Mutational analysis of a minibinder against a bacterial Smr domain

The target is an Smr domain-containing protein from the Terrabacteria group, and the sequence used may be one domain of a larger protein. The site spans a segment near its N-terminus and a set of strands and loops toward its C-terminus.

Target sequence: MHNLNLMGSNHLPSIDLHGMDRDTARILSKEFLEDQYSLGKRAVVIIHGKGKRVLKQEIHEMLKREKIVQDFFIDFFNDGATIVELIEKTKN

Starting binder, 87 residues: MKKEEIELLIEKKIKKYQEEGKELEDFTKEEIIEILSEVIKKISDKNAKIIEGIIEFYLENIKENEKIARYIYLNKILREVKKILEN

Predicted complex (target, then binder):
């Protein structure tokens, strides 16, 4: 069954924060979001792991504060990952 | 119905397609509806109508050739299904 959890997010840019401390993860994920937004990406994946509630919570608190984040939610097919929707890069 | 039960139902259905060589992001609208129909069969008629409305709403907004949108909308549909079944 685990081998069938093919993440349909294979086409989405992703960052794996597994094993990182919360401050490093927050900084790297924020830089990742900003970089992908500048490239015009509309969605990204942040991998934080299943058993690290502290890491997930830190990332989710950061996502609430980011202006370029339109929405975020736990991937239904992988609860160790958060899908982040970015706002459309403005034409103005 | 718990999230784990929904996941098992959906994984079984997806496994069948993957044995045919399909990736999750390659599923057509019709295939997404078929996958979700198994969940709908297992829930009450009232909740089934609500979930069918949610499915139709998200699928009307999918561009036919945008694979990333299909994955995101499937995720959003399943999130709403979970909320309904937990409440």
């Amino acid at each position: 069954m685990h081998n069938l959890n093919l993440m349909g997010s294979n086409h989405l840019p992703s960052i794996d924060l597994h094993g990182m401390d919360r401050d490093t993860a927050r900084i790297l994920s924020k830089e990742f979001l900003e970089d992908q937004y500048s490239l015009g990406k509309r969605a990204v994946v942040i991998i934080h792991g299943k058993g690290k509630r502290v890491l997930k919570q830190e990332i989710h608190e950061m996502l609430k504060r980011e202006k370029i984040v339109q929405d975020f939610f736990i991937d239904f097919f992988n609860d160790g990952a958060t899908i982040v929707e970015l706002i459309e890069k403005t034409k103005n | 119905m718990k999230k784990e039960e929904i996941e098992l139902l959906i994984e079984k259905k997806i496994k069948k397609y993957q044995e045919e060589g399909k990736e999750l992001e390659d599923f057509t609208k019709e295939e997404i509806i078929e996958i979700l129909s198994e969940v709908i069969k297992k829930i009450s008629d009232k909740n089934a109508k609500i979930i069918e409305g949610i499915i139709e709403f998200y699928l009307e907004n999918i561009k036919e050739n945008e694979k990333i949108a299909r994955y995101i909308y499937l995720n959003k549909i399943l999130r709403e299904v979970k909320k309904i079944l937990e409440n």

All structures and outcomes here are computational predictions, and none is a laboratory measurement.

In the starting design, binder helix 1 lies against target F76 and F77. Binder helix 4 meets the same phenylalanines along with target F73, D75, I83 and E85, while binder loops reach target G8, H11 and L12. Each mutant is compared with the reference, the best design up to that point, which stays in place unless a replacement is stated. Mutations always refer to the binder.

With Y71L/L78A installed, the binder is predicted to be inferior. In helix 4 of the reference, Y71 contacts target G8, S9, F77 and I83 and hydrogen-bonds to target D75, while L78 rests against target F76 and F77. The mutant cannot be placed reliably on the target. Both mutations remove bulk, and their effects cannot be separated here.

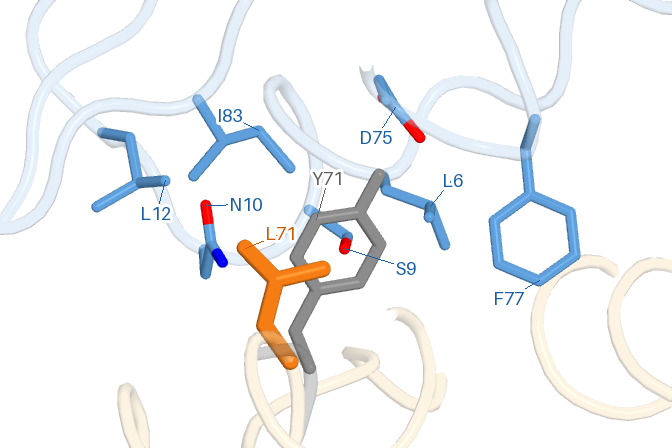
Y71L near target D75, F77 and I83, with the old side chain gray, the new one orange and target residues blue. Each close-up shows one of several predicted models, with close polar atoms joined by dashes; the description keeps to bonds found in a majority of the models.

Once Y71G/N75T is made, the binder is expected to grip the target far more loosely than the reference does. Binder N75, in helix 4, normally touches target F73 and F76 and hydrogen-bonds to the F76 backbone. Threonine may be too short for that bond, and glycine removes the tyrosine side chain altogether. No dependable binding mode emerges.

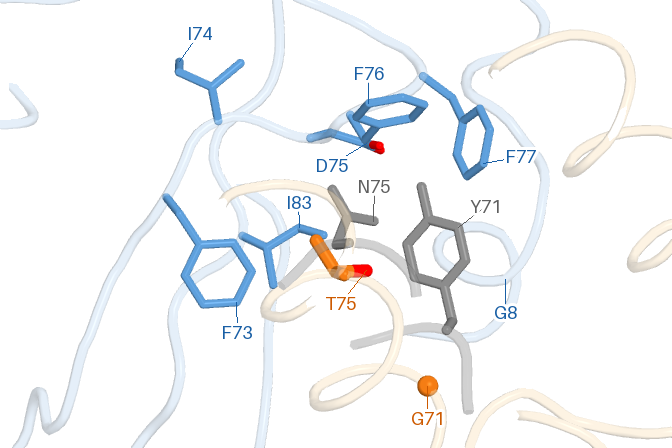
Y71G and N75T with target F73, D75, F76 and F77.

The E7R/A69P substitution enhances predicted affinity, and this mutant becomes the reference. In helix 1, E7 touched only target F76, whereas R7 reaches F77 as well. Loop residue A69 had no consistent partner, but P69 sits against target L12. Binder E11 also gains target F77 and I72 gains target I83, while E25 and I68 release target H11 and L12. Arginine may suit an aromatic loop flanked by aspartates, and proline may stiffen the approach to helix 4, but neither is tested alone.

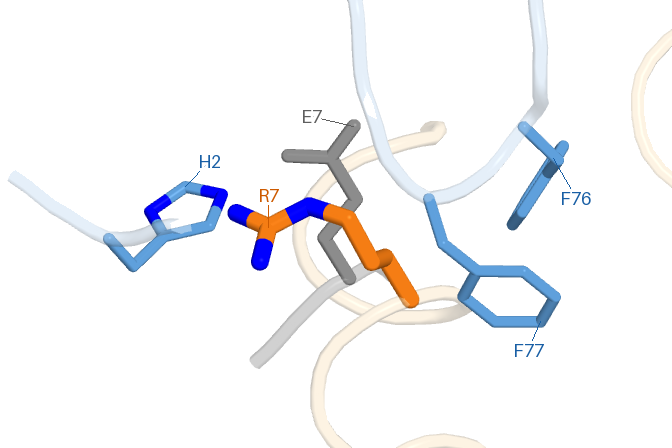
E7R beside target F76 and F77.

What Y71L/L78A does to predicted binding in this new background is weaken it. Binder L71 touches only target M7, giving up the tyrosine's contacts with target L6, G8, F77 and I83 and its hydrogen bond to D75. Binder A78 keeps target F76 but no longer reaches F77. New contacts from binder E25 and N75 apparently do not make up the difference.

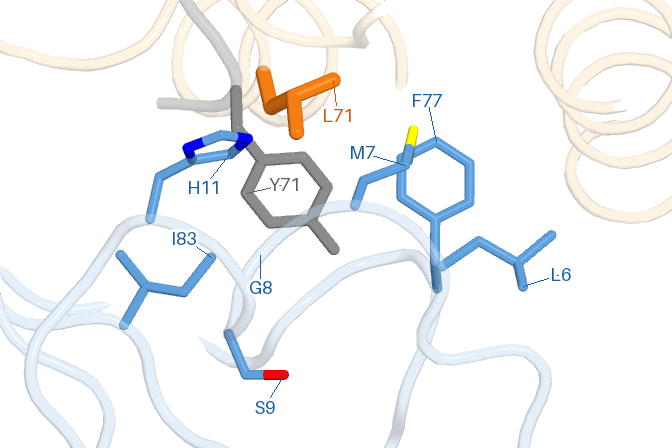
Y71L among target L6, M7, G8, F77 and I83.

With K3G/Y71V installed, the modelled binder is inferior. In helix 1, K3 lay against target F76 and formed a salt bridge with target D79, whereas glycine only grazes F76. Binder V71 meets target L12 in place of the tyrosine's partners, and the binder settles in a different position. Each mutation removes a polar link, so either could contribute.

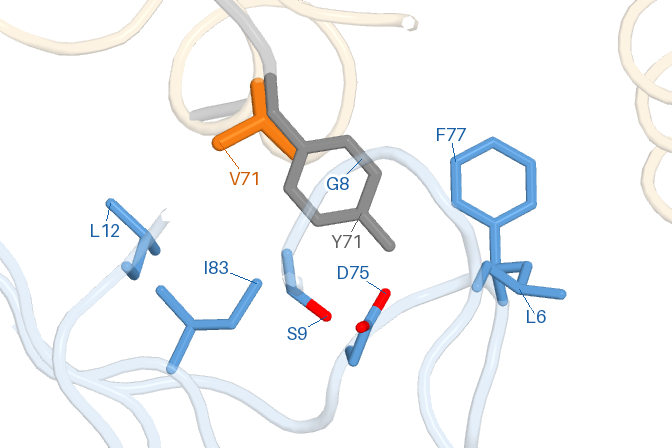
Y71V with target L12, D75, F77 and I83.

Once L78A/K82Y is made, the binder is predicted to hold the target about as tightly as the reference does. Binder A78 again loses target F77, and Y82 touches target F76 as the lysine did. Meanwhile, binder N75 picks up F77, and R7 bonds to the target F76 backbone and D79. L78A can thus be tolerated, which points toward Y71L in the earlier losses, although K82Y may be compensating here.

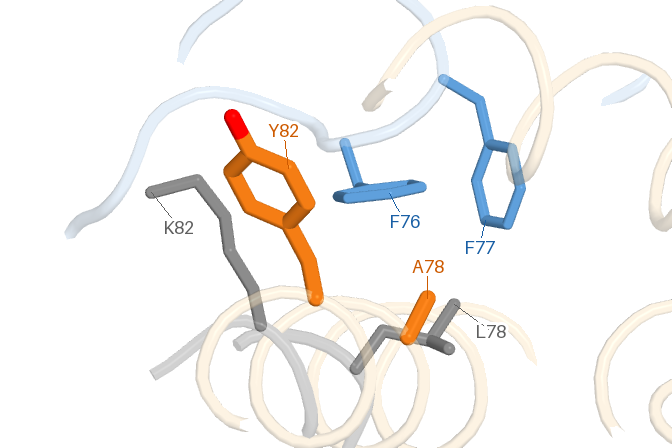
L78A and K82Y beside target F76 and F77.

The I68R/L78Q substitution sharply reduces predicted affinity. Loop residue I68 lies against target R42, so an arginine there could meet charge repulsion. Glutamine at position 78 puts a polar amide where leucine covered target F76 and F77. Both explanations are tentative, since the complex has no well-defined arrangement.

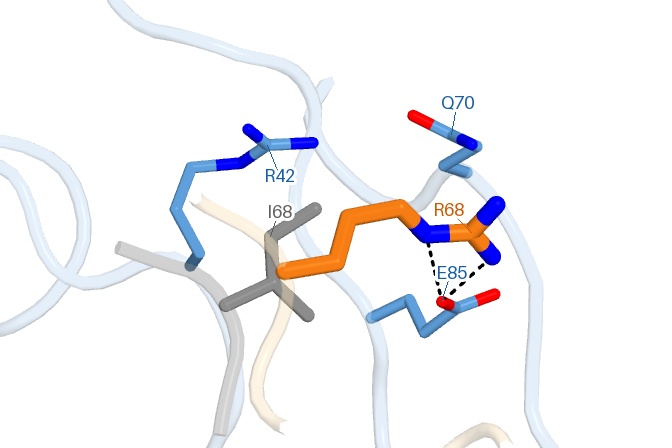
I68R near target R42 and E85.

What I72V/K82E does to modelled binding is strengthen it, and the mutant becomes the reference. In helix 4, I72 contacted target A43, I83 and E85, while the smaller valine only brushes A43, F73 and I83. Binder E82 retains the contact with target F76, and I68 gains target E85. The contacts do not readily explain the improvement, which cannot be assigned to either mutation.

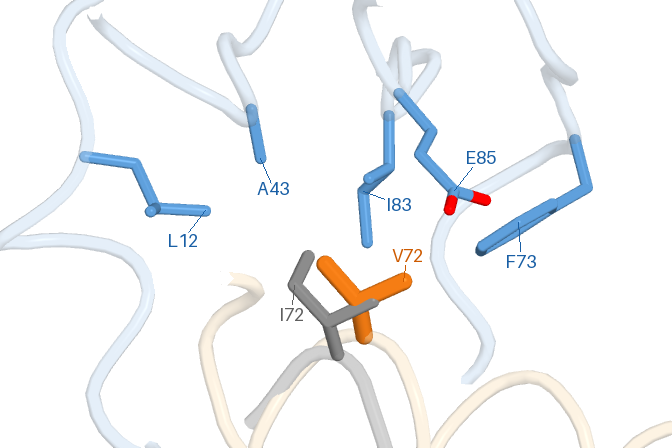
I72V with target A43, F73, I83 and E85.

With Y71L installed alone, the binder is predicted to be far inferior. The tyrosine's contacts with target S9, F77 and I83 and its hydrogen bond to target D75 give way to a contact with target L6. Binder I68 also loses target E85. This mutant isolates position 71 and suggests that hydrophobicity is insufficient there, since leucine has neither the reach of the ring nor its hydroxyl.

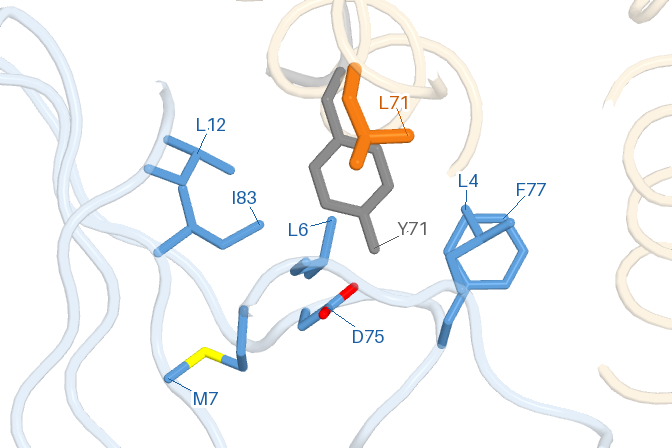
Y71L with target L6, D75, F77 and I83.

Once L24Y/N75Y is made, the computed grip is much looser than that of the reference. Loop residue L24 made only glancing contact with target M7 and G8, whereas binder N75 fitted against target F73 and I83 and bonded to the F76 backbone. A tyrosine at position 75 probably crowds that space, but the mutant has no reliable placement and L24Y may share responsibility.

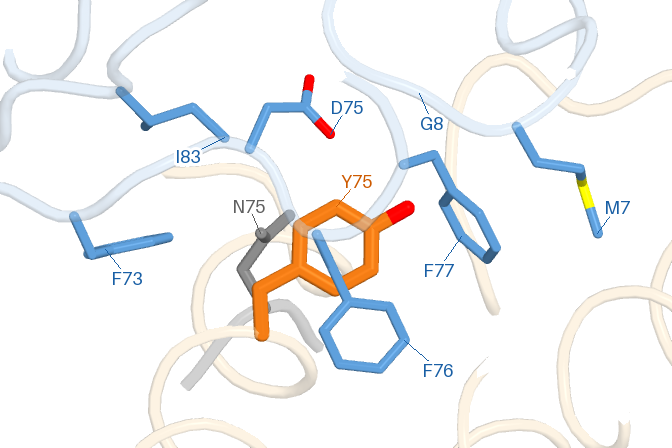
N75Y among target F73, F76 and I83.

The K3V substitution reduces predicted affinity. Valine still touches target F76 but cannot form the lysine's salt bridge with target D79. Binder I6 also loses F76, and I68 loses target E85. Together with the earlier glycine mutant, this suggests that position 3 benefits from a long, positively charged side chain.

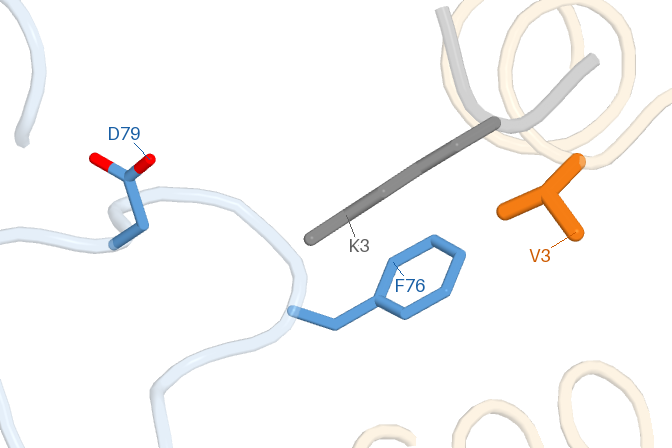
K3V beside target F76 and D79.

What I68V does to predicted binding is strengthen it, and this mutant becomes the reference. Valine keeps the contact with target R42 and drops the one with target E85. Elsewhere, binder I14 gains target F77, the E23 backbone hydrogen-bonds to target N10, and D26 meets target H11, although R7 no longer lies against target F76. Removing one methyl group may let the binder seat more closely against the target's N-terminal segment.

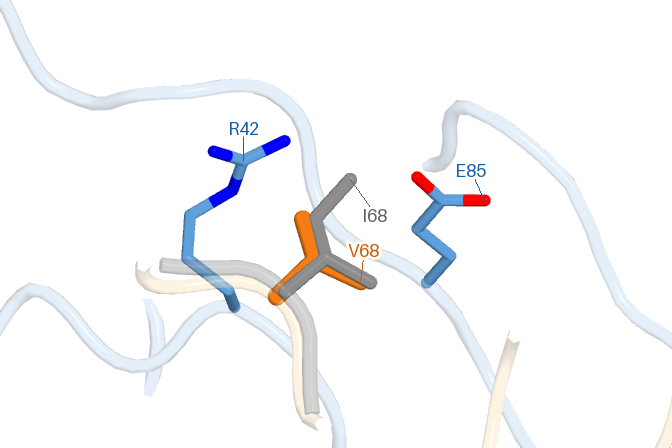
I68V with target R42 and E85.

With I10M/Y71L installed, the binder is expected to be markedly inferior. In helix 1, M10 touches target F77 just as isoleucine did. Binder L71 meets only target L6 and L12, losing the tyrosine's hydrogen bonds to target D75 and the M7 backbone, and binder E23 and D26 let go of target N10 and H11. Binder N75 gains a hydrogen bond to target D75, but the outcome still resembles that of Y71L alone.

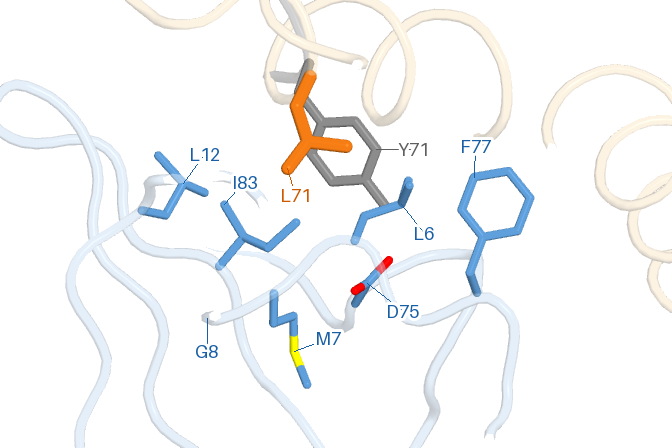
Y71L among target L6, M7, L12 and D75.

Once I14R is made, the binder is predicted to hold the target more loosely than the reference does. In helix 1, I14 lay against target M7 and F77, whereas arginine turns to target L6 and hydrogen-bonds to its backbone. Despite some new contacts elsewhere, binder R7 loses its bonds to the target F76 backbone and D79, and E11 loses target F77. The methionine and phenylalanine appear better served by a nonpolar partner.

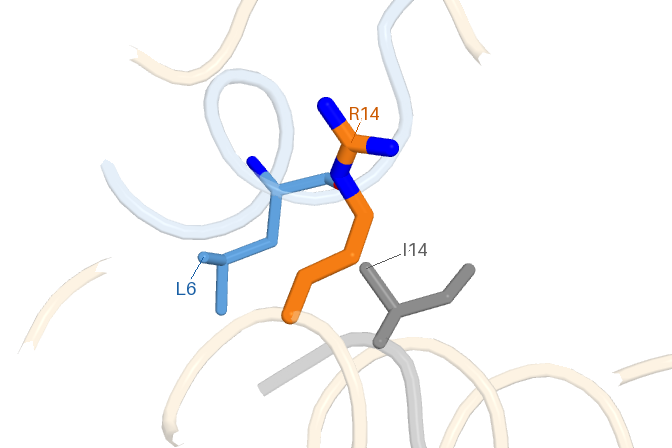
I14R near target L6, with the old binder overlaid on the new pose.

The I14F/N75R substitution greatly reduces modelled affinity, and no trustworthy complex results. Phenylalanine keeps position 14 nonpolar but may be too large beside target M7 and F77. Arginine replaces the compact amide that bonded to the target F76 backbone. Every replacement of binder N75 tried so far accompanies a large loss, though always alongside another mutation.

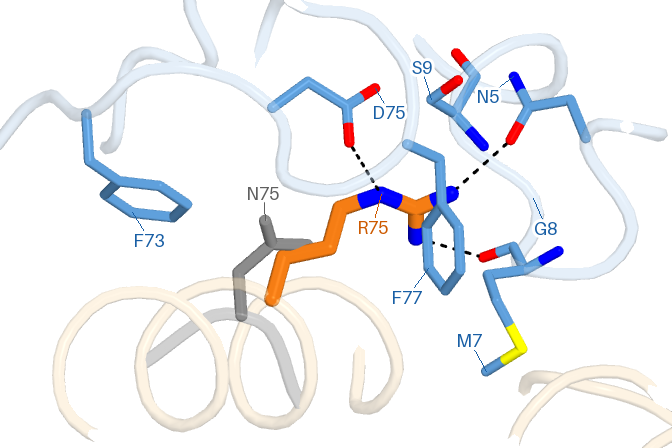
N75R with target M7, F73, D75 and F77.

What E23D/Y71F does to predicted binding is weaken it severely. Loop residue D23 has no lasting target contact, whereas E23 bonded to target N10 through its backbone. Binder F71 touches target M7, G8 and L12 but leaves D75, F77 and I83. The binder moves, and K3 and R7 both lose their salt bridges to target D79. Phenylalanine lacks only the tyrosine's hydroxyl, so that group probably helps set the orientation, although E23D may also contribute.

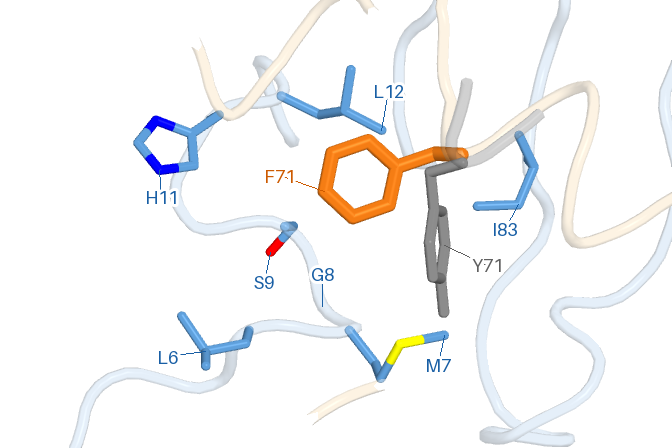
Y71F among target M7, G8, L12 and I83.

With R7K/E82R installed, the binder is predicted to be much inferior. Binder K7 still touches target F77 but lacks the arginine's bonds to the target F76 backbone and D79. Binder R82 lies against F76, which the glutamate only brushed, while I14 loses target F77 and Q18 loses target M7. The branched guanidinium group of arginine may bridge partners at position 7 that lysine cannot, but an effect of the charge reversal at position 82 cannot be excluded.

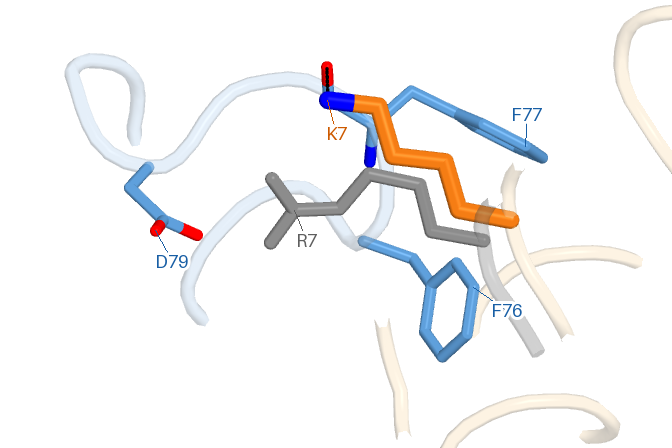
R7K beside target F76, F77 and D79.

Once D26T/K76V is made, the expected grip is far looser than that of the reference. Loop residue D26 hydrogen-bonded to target H11, and K76 in helix 4 lay along target F73 and formed a salt bridge with target E85. Both charges are removed, and valine is also less favorable in a helix. The mutant's position is too uncertain to show which change matters more.

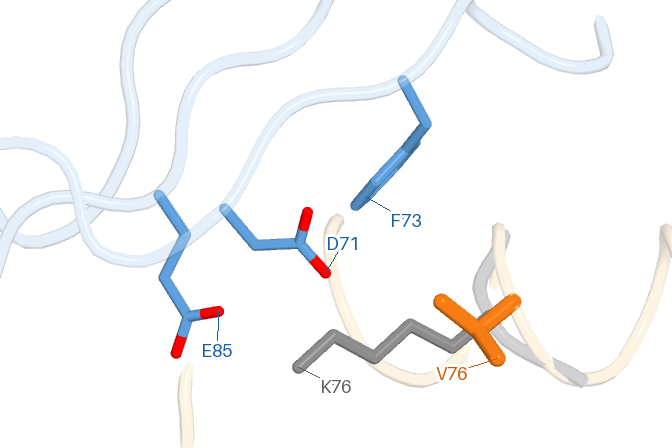
K76V near target D71, F73 and E85.

The K3R/E11D substitution strongly reduces predicted affinity. Binder R3 hydrogen-bonds to the target F76 backbone but lacks the lysine's salt bridge with D79. In helix 1, E11 contacted target L4, M7 and F77, whereas the shorter aspartate only skims N5 and G8. The binder is displaced, R7 loses its bonds to the target F76 backbone and D79, and I10 loses target F77. Both mutations conserve charge, so side-chain length and shape probably matter at one or both positions.

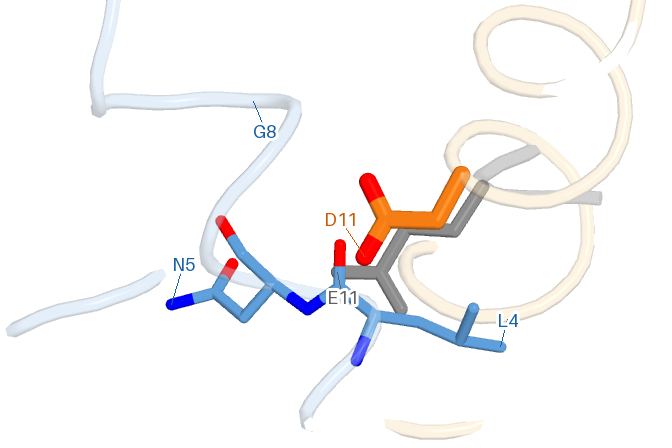
E11D near target L4, N5 and G8, with the old binder overlaid on the new pose.

The best design overall carries E7R/I68V/A69P/I72V/K82E. It is predicted to bind far better than the starting design, and its interface is modelled with confidence.

Final sequence: MKKEEIRLLIEKKIKKYQEEGKELEDFTKEEIIEILSEVIKKISDKNAKIIEGIIEFYLENIKENEKVPRYVYLNKILREVEKILEN

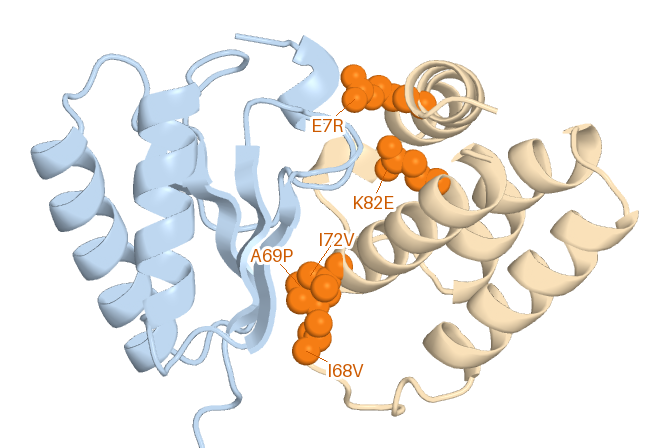
The final complex, with the target pale blue, the binder pale orange and side chains that differ from the start as orange spheres.

For this target, the predictions most clearly favor tyrosine at binder position 71, with its ring against target F77 and I83 and hydrogen bonds to target D75 and the M7 backbone. In the same helix, they favor keeping the compact N75 for the target F76 backbone and K76 for target E85, although that evidence comes from paired mutations. Binder L78 covers target F76 and F77, but alanine is tolerated there alongside K82Y.

In helix 1, the predictions favor K3 and R7 facing target D79, with isoleucine at position 14 and the longer acid, glutamate, at position 11 against target M7 and F77. Around the start of helix 4, they favor small nonpolar residues: V68 beside target R42 and, with less direct support, P69 and V72. They disfavor any tested replacement of Y71, a short nonpolar residue at position 3 and arginine at position 14. Less certainly, they also disfavor bulky residues at position 75, arginine at position 68 and a polar residue at position 78.